Residue Swaps in a Minibinder Against a Bacteriocin Immunity Protein

The target is the bacteriocin immunity protein from Pediococcus stilesii.

Target sequence: MSIKQYHEREQQLLQTINTILTKNISADERAILKNAQEELMRSVYFPSVTGELQGALTPLAVGGHLSKDVADLYTLLLNPQLMNHHLGEGIIMSWGNLFK
Starting binder sequence: SPAYIDSLAKRLRRVLKRRGLEDKAKEIVRRFRKKAEKVSKERAENAINILEKIEDPFQILRFLRAFLQ

Structure prediction before any mutation:
Amino acid sequence: MSIKQYHEREQQLLQTINTILTKNISADERAILKNAQEELMRSVYFPSVTGELQGALTPLAVGGHLSKDVADLYTLLLNPQLMNHHLGEGIIMSWGNLFK
Amino acid sequence: SPAYIDSLAKRLRRVLKRRGLEDKAKEIVRRFRKKAEKVSKERAENAINILEKIEDPFQILRFLRAFLQ
């Protein structure tokens, strides 16, 4: 994954998180999303941010406690194109298509 | 067993077959049925709804591990 491609995906994820944070979500969801937002703003390594975000949301997902918008984000984080960049260094171009 | 659990188990087996995990399906479905008896219908259905949206078999197994604990 090139640094240019991470930058575009970081902006798309940050925009999505910012939008969700304007909605009525649980305190647990808000804390998790606020942490990811802060990491993105500090330029934390993008695969670490997405991996941590997925890991933090999984207990809420299995418990049935995700709001609709957070569940949609969680599903996108689980998409193979998004997750394969964490396991390899291939080009990940799917974020823009998944959000359309 | 409740009819809704049978229905959810069929959906799970279909997900596993579709993503190349049929060799693991018997044991996974057995564990799913036991877990589904211990959680609400809504939680079991939600788990299957999520699993149906996952394309990567590695992520399917990872989610199942978390749910089946």

Every structure and every outcome described here was computed, and no laboratory measurement of binding supports them.

The first trial took the starting design as the parent sequence and made two swaps in the binder, Ile54 to Leu in the loop after helix 3 and Arg62 to Thr on helix 4. The pair was predicted to bind far more weakly, and the parent sequence stayed as it was. Ile54 had rested against the target's Leu78, while Arg62 had only grazed the target's Gln54. The variant could not be placed reliably on the target, so its new contacts cannot be read. Thr is shorter than Arg and carries no charge, which may have mattered, but the two swaps were not separated.

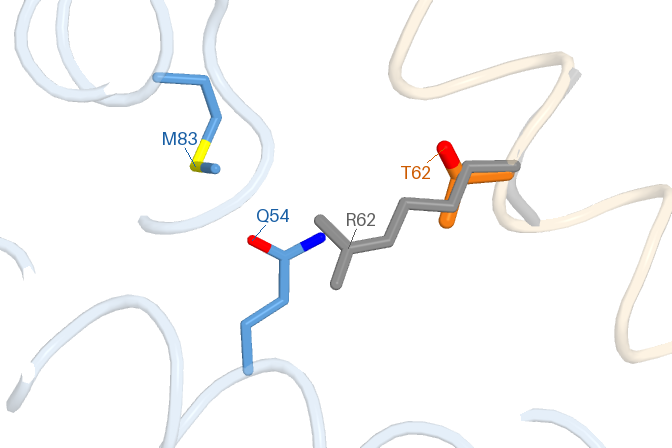
Close-up of the binder swap Arg62 to Thr near target residues Gln54 and Met83, with the old side chain gray, the new one orange, the target's residues blue, and the variant laid onto the earlier design's pose. Dashes in these pictures mark polar contacts in a single prediction; the discussion ignores those that don't recur across predictions.

The next trial combined Lys41 to Glu on helix 3 with Arg62 to Lys on helix 4. Predicted affinity rose, and both swaps were carried forward into the parent sequence. Residue 41 had no lasting contact with the target before or after, although its charge was reversed. At position 62, Lys kept the positive charge of Arg and the same slight contact with the target's Gln54. These contacts do not explain the gain, and neither swap can be credited alone.

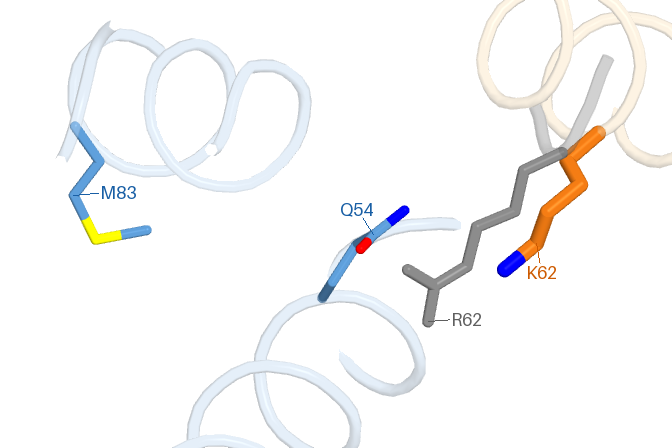
Close-up of the binder swap Arg62 to Lys, with target residues Gln54 and Met83.

Two helix 3 swaps followed, Arg43 to Gln and Lys53 to Arg. Together they ranked about level with the parent sequence, which was kept. Arg43 had made only slight contact with the target's Val62 and Gly63; Gln43 lay against Gly63, and its side chain hydrogen-bonded to the backbone of Val62. Lys53 had rested on the target's Thr75, with its own backbone hydrogen-bonded to Asn79. Arg53 lost that backbone bond but formed a salt bridge with Asp72 and a hydrogen bond to Thr75. The losses and gains may have roughly cancelled.

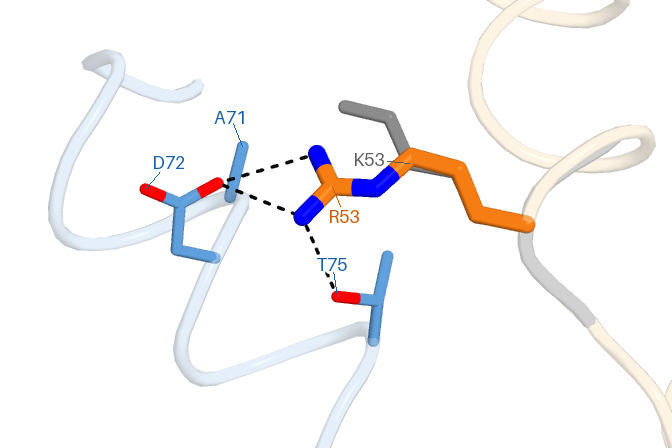
Close-up of the binder swap Lys53 to Arg with target residues Ala71, Asp72 and Thr75, the old binder laid onto the new pose.

Arg43 to Gln was then tried again, this time with Ile54 to Val in the loop and Leu68 to Phe on helix 4. This trio was predicted to bind more tightly, and all three swaps entered the parent sequence. Gln43 again bonded to the backbone of the target's Val62 and lay against Gly63. Val54, slightly smaller than Ile, still covered Leu78, while residue 68 had no steady target contact in either form. Phe63 of the binder also gained contact with Ala61. The uncharged, polar Gln probably suits an exposed stretch of backbone better than Arg, but the gain belongs to the trio.

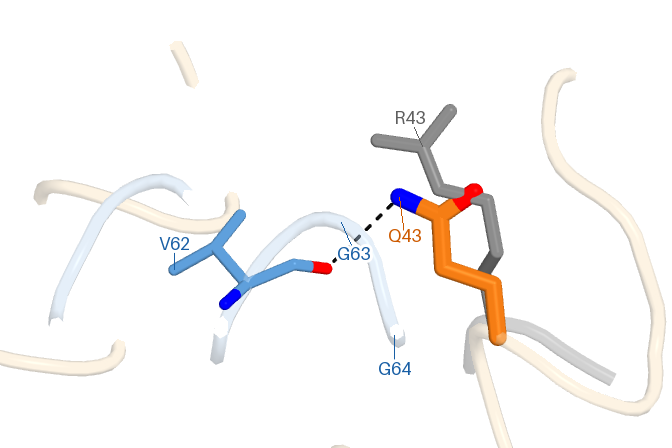
Close-up of the binder swap Arg43 to Gln, with target residues Val62, Gly63 and Gly64.

A single swap came next, Asn46 to Ser on helix 3. It was predicted to strengthen binding, and Ser46 joined the parent sequence. Asn46 had hydrogen-bonded through its side chain to the backbone of the target's Ala61 and lain against Gly64; Ser46 touched both only lightly. A hydrogen bond between the binder's Glu55 and the target's Gln81 also disappeared, while the binder's Ile50 gained contact with Tyr74. The smaller side chain may have allowed that nonpolar contact, though the tally of contacts alone would not have foretold a gain.

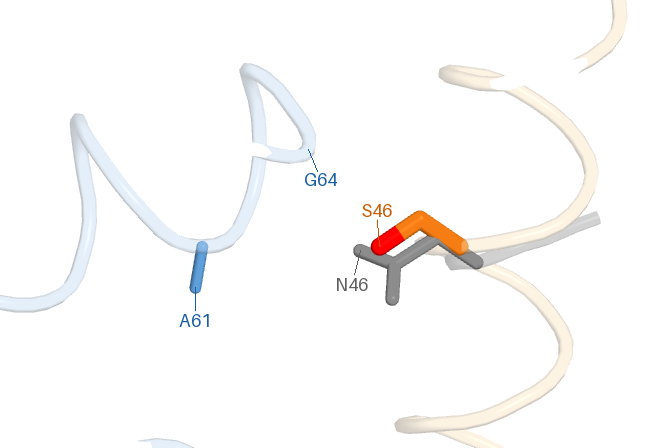
Close-up of the binder swap Asn46 to Ser, with target residues Ala61 and Gly64.

Three swaps were then made together: Gln43 to Val and Lys53 to His on helix 3, and Glu55 to Trp in the loop. Predicted affinity fell, so the parent sequence was retained. Val43 still met the target's Gly63 but lost the hydrogen bond to the backbone of Val62, which its nonpolar side chain cannot make. His53 kept the contacts of Lys53 with Thr75 and Asn79, and Trp55 added contact with Asn79. The lost bond at position 43 is a plausible contributor, not a proven cause.

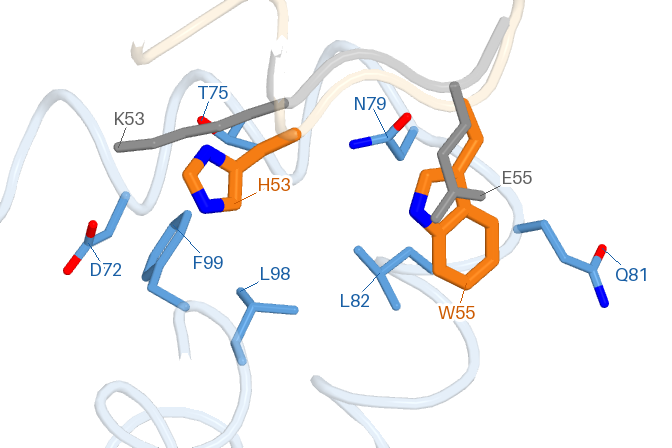
Close-up of the binder swaps Glu55 to Trp and Lys53 to His, with target residues Asp72, Thr75, Asn79, Gln81, Leu82, Leu98 and Phe99.

Arg18 to Lys on helix 1 and Lys26 to Glu on helix 2 were paired in the following trial. The outcome was essentially unchanged, and neither swap was adopted. Neither residue had a steady contact with the target before or after. The first swap preserved a positive charge and the second reversed one, so the flat result probably reflects their distance from the interface.

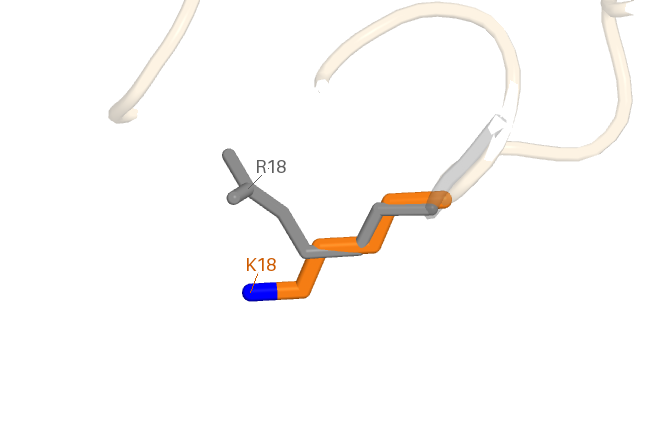
Close-up of the binder swap Arg18 to Lys, where no target residue is close enough to be drawn.

The next trial changed three residues on helix 4: Phe63 to Tyr, Ala66 to Val and Phe67 to Gly. The variant ranked far worse, leaving the parent sequence in place. Phe63 had rested against the target's Ala61, Val62 and Tyr74, Phe67 had covered Val62, and Ala66 had lightly touched Thr58 and Val62. No dependable placement was predicted for the variant. Gly67 has no side chain with which to replace the nonpolar surface of Phe, a likely handicap, but the share of each swap is unknown.

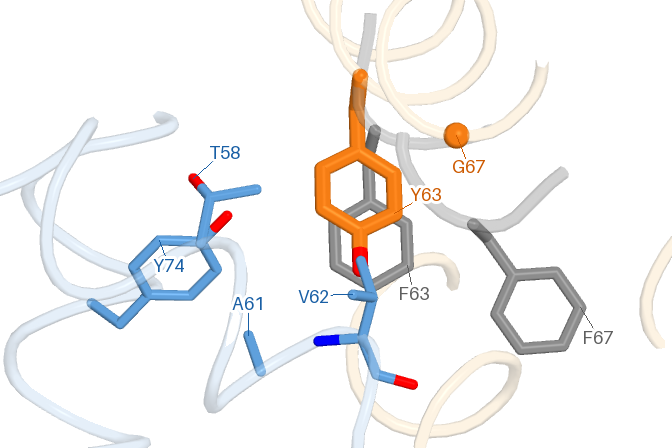
Close-up of the binder swaps Phe63 to Tyr and Phe67 to Gly with target residues Thr58, Ala61, Val62 and Tyr74, the variant laid onto the earlier design's pose.

Gln43 to Asn, Lys53 to Arg and Phe67 to Val were tested together. Binding was predicted to weaken greatly, and none of the three was kept. Asn43 moved its side-chain hydrogen bond from the backbone of the target's Val62 to that of Gly63. Arg53 gained a salt bridge with Asp72 while keeping its contacts with Thr75 and Asn79. Val67 still reached Val62, but it offers less nonpolar surface than Phe, which may have contributed. The largely preserved contacts do not account for so large a drop.

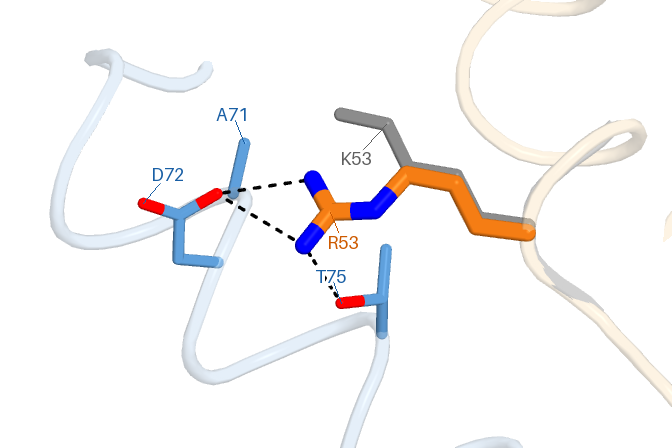
Close-up of the binder swap Lys53 to Arg, with target residues Ala71, Asp72 and Thr75.

Phe63 to His was then made alone on helix 4. It was predicted to bind far more weakly, and Phe63 remained. The parent's Phe63 touched the target's Ala61, Val62 and Tyr74, whereas the His variant had no trustworthy pose. His is aromatic too, but more polar, and so probably less at home against these largely nonpolar neighbors.

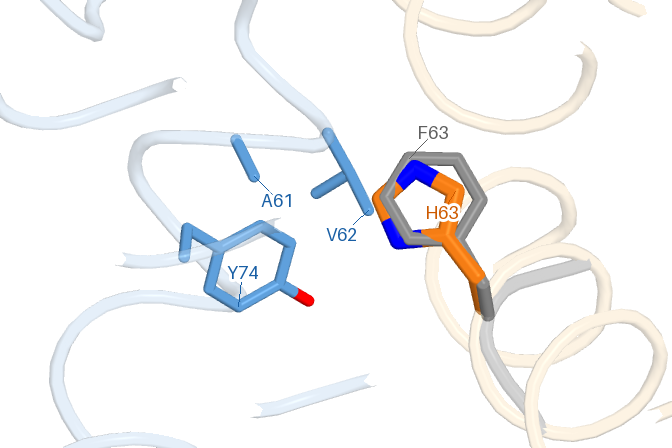
Close-up of the binder swap Phe63 to His with target residues Ala61, Val62 and Tyr74, the variant laid onto the earlier design's pose.

Another trio comprised Gln43 to Arg and Ser46 to Asn on helix 3, plus Glu55 to Asn in the loop. It ranked worse than the parent sequence, which was unchanged. Arg43 stayed against the target's Gly63 but lost the bond to the backbone of Val62. Asn46 regained its bond to the backbone of Ala61, yet the binder's Ile50 lost contact with Tyr74. Asn55 kept the hydrogen bond from its own backbone to Asn79. The loss of nonpolar contact may have outweighed the bond regained, though the swaps were not separated.

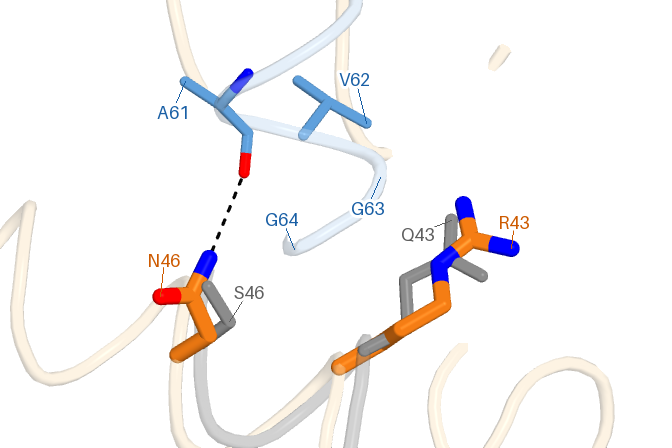
Close-up of the binder swaps Gln43 to Arg and Ser46 to Asn, with target residues Ala61, Val62, Gly63 and Gly64.

Glu55 to Arg and Asp56 to Tyr in the loop were joined by Gln59 to Asn on helix 4. Predicted affinity barely moved, and the parent sequence stood. Arg55 kept its backbone bond to the target's Asn79 and also lay against that residue. Tyr56 exchanged slight contacts with Leu78 and Asn79 for Pro80. Asn59 gave up the bond to Gln54 but gained one from its side chain to the backbone of Leu78. These exchanges may have balanced out.

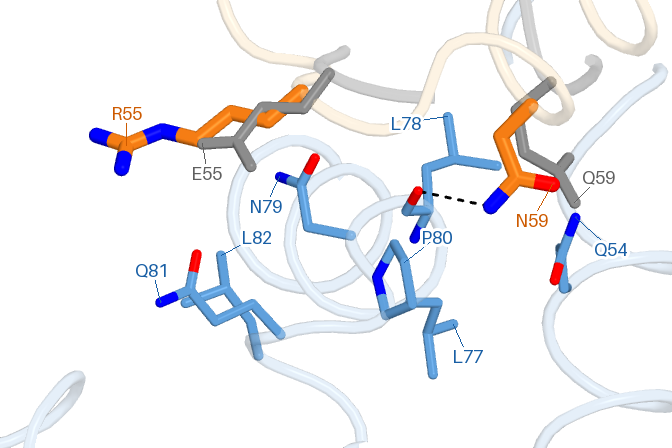
Close-up of the binder swaps Gln59 to Asn and Glu55 to Arg, with target residues Gln54, Leu77, Leu78, Asn79, Pro80, Gln81 and Leu82.

Lys62 to Asp and Phe67 to Met, both on helix 4, formed the next pair. The pair was predicted to bind worse, so neither was carried forward. Asp62 lost the slight contact with the target's Gln54 and reversed the charge, while Met67 still rested on Val62. Met is nonpolar but not aromatic, which may make it a poorer substitute for Phe. The binder's predicted position also shifted, blurring the comparison.

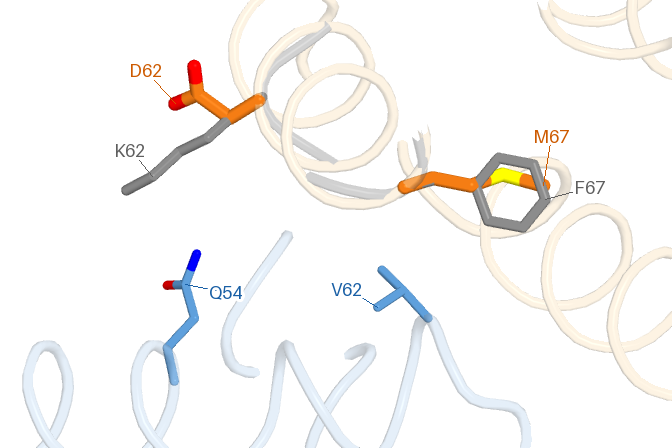
Close-up of the binder swaps Phe67 to Met and Lys62 to Asp, with target residues Gln54 and Val62.

Lys10 to Glu on helix 1 was tried alone. It ranked about the same, and Lys10 was retained. Neither side chain had a steady contact with the target, so even a reversed charge probably had little to act on there.

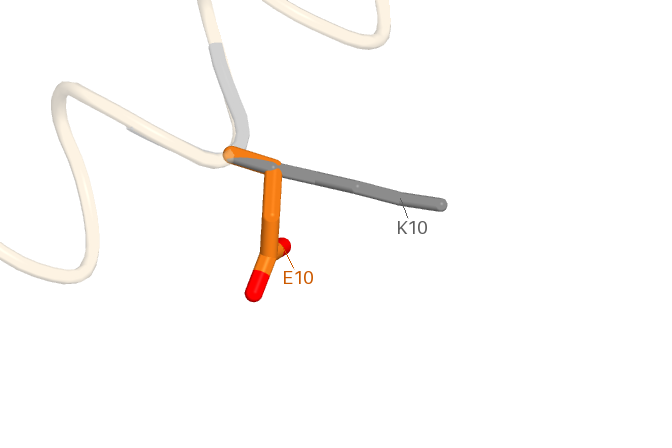
Close-up of the binder swap Lys10 to Glu, the old binder laid onto the new pose, where no target residue is close enough to be drawn.

Two helix 4 swaps, Phe63 to Val and Phe67 to Val, were made together. Predicted affinity dropped sharply, and both Phe residues stayed. They had covered the target's Ala61, Val62 and Tyr74 between them, but the double variant had no reliable placement. Val is nonpolar, so the likely deficit is size and aromatic surface, although the pair does not show which position mattered more.

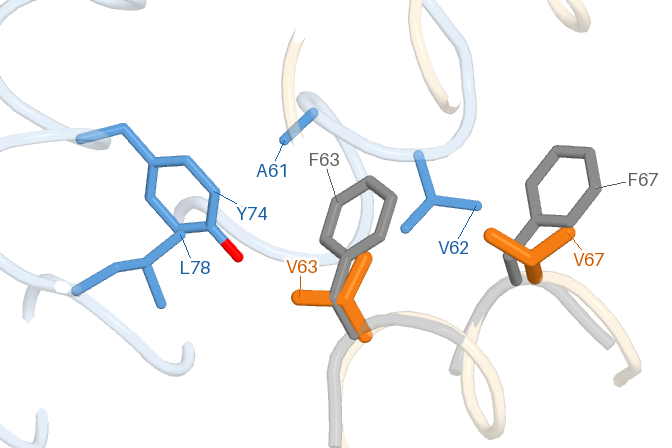
Close-up of the binder swaps Phe63 to Val and Phe67 to Val, with target residues Ala61, Val62, Tyr74 and Leu78.

Phe63 to Arg was the remaining single swap. It was predicted to weaken binding severely, and the parent sequence was left intact. Arg63 replaced a nonpolar ring beside the target's Ala61, Val62 and Tyr74 with a charged chain, and the variant was not confidently placed. A charge is probably costly to bury among such neighbors.

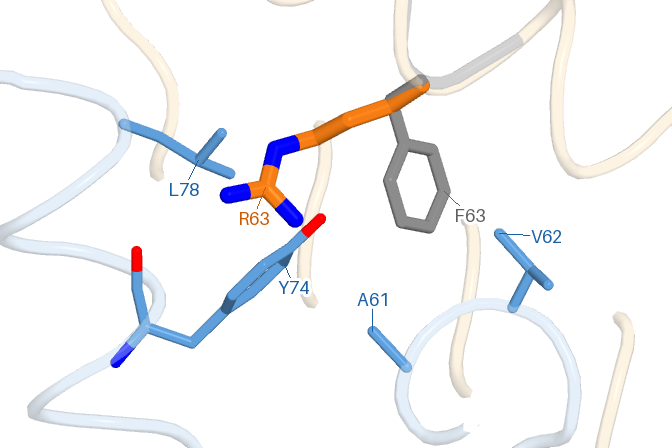
Close-up of the binder swap Phe63 to Arg with target residues Ala61, Val62, Tyr74 and Leu78, the variant laid onto the earlier design's pose.

The best design overall was therefore the parent sequence established by Asn46 to Ser. It combines Lys41 to Glu, Arg43 to Gln, Asn46 to Ser, Ile54 to Val, Arg62 to Lys and Leu68 to Phe, and is predicted to bind far more tightly than the starting design.

Final binder sequence: SPAYIDSLAKRLRRVLKRRGLEDKAKEIVRRFRKKAEKVSEEQAESAINILEKVEDPFQILKFLRAFFQ

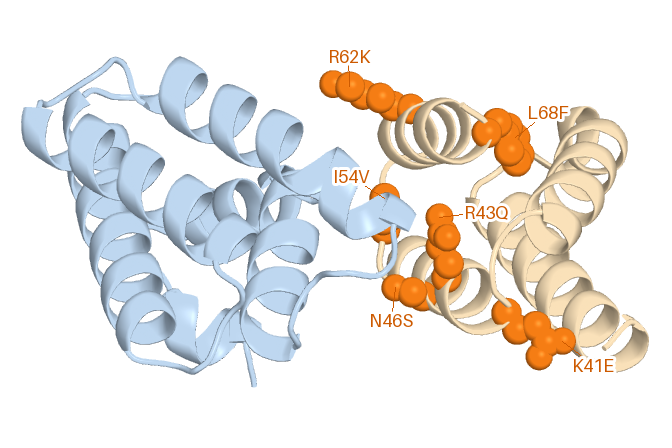
The whole final complex, with the target pale blue, the binder pale orange, and the side chains that differ from the start shown as orange spheres.

The predictions favor a binder that presents a nonpolar face to the target's Ala61, Val62, Tyr74 and Leu78. Phe63 is the clearest requirement: His and Arg each failed there alone in the predictions, and Tyr and Val fared no better in combinations. Position 67 also appears to favor Phe over Gly, Val or Met, though those swaps never stood alone. Ile50, which was never varied, and Val54 complete this face.

Beside it, position 43 seems to suit Gln, whose uncharged polar side chain can bond to the backbone of Val62; Arg, Val and Asn appeared only in weaker combinations. At position 46, small Ser is favored over Asn, the one gain isolated to a single swap. Lys or Arg at position 62 looks safer than Thr or Asp, again without isolation. Lys53 is a reasonable choice, since an added salt bridge from Arg to Asp72 brought no clear benefit. Positions 55, 56 and 59 tolerated one joint change, while positions 10, 18 and 26, away from the target, offered little to gain. The main things to avoid are polar or charged replacements for Phe63 and, more tentatively, a loss of nonpolar bulk at position 67.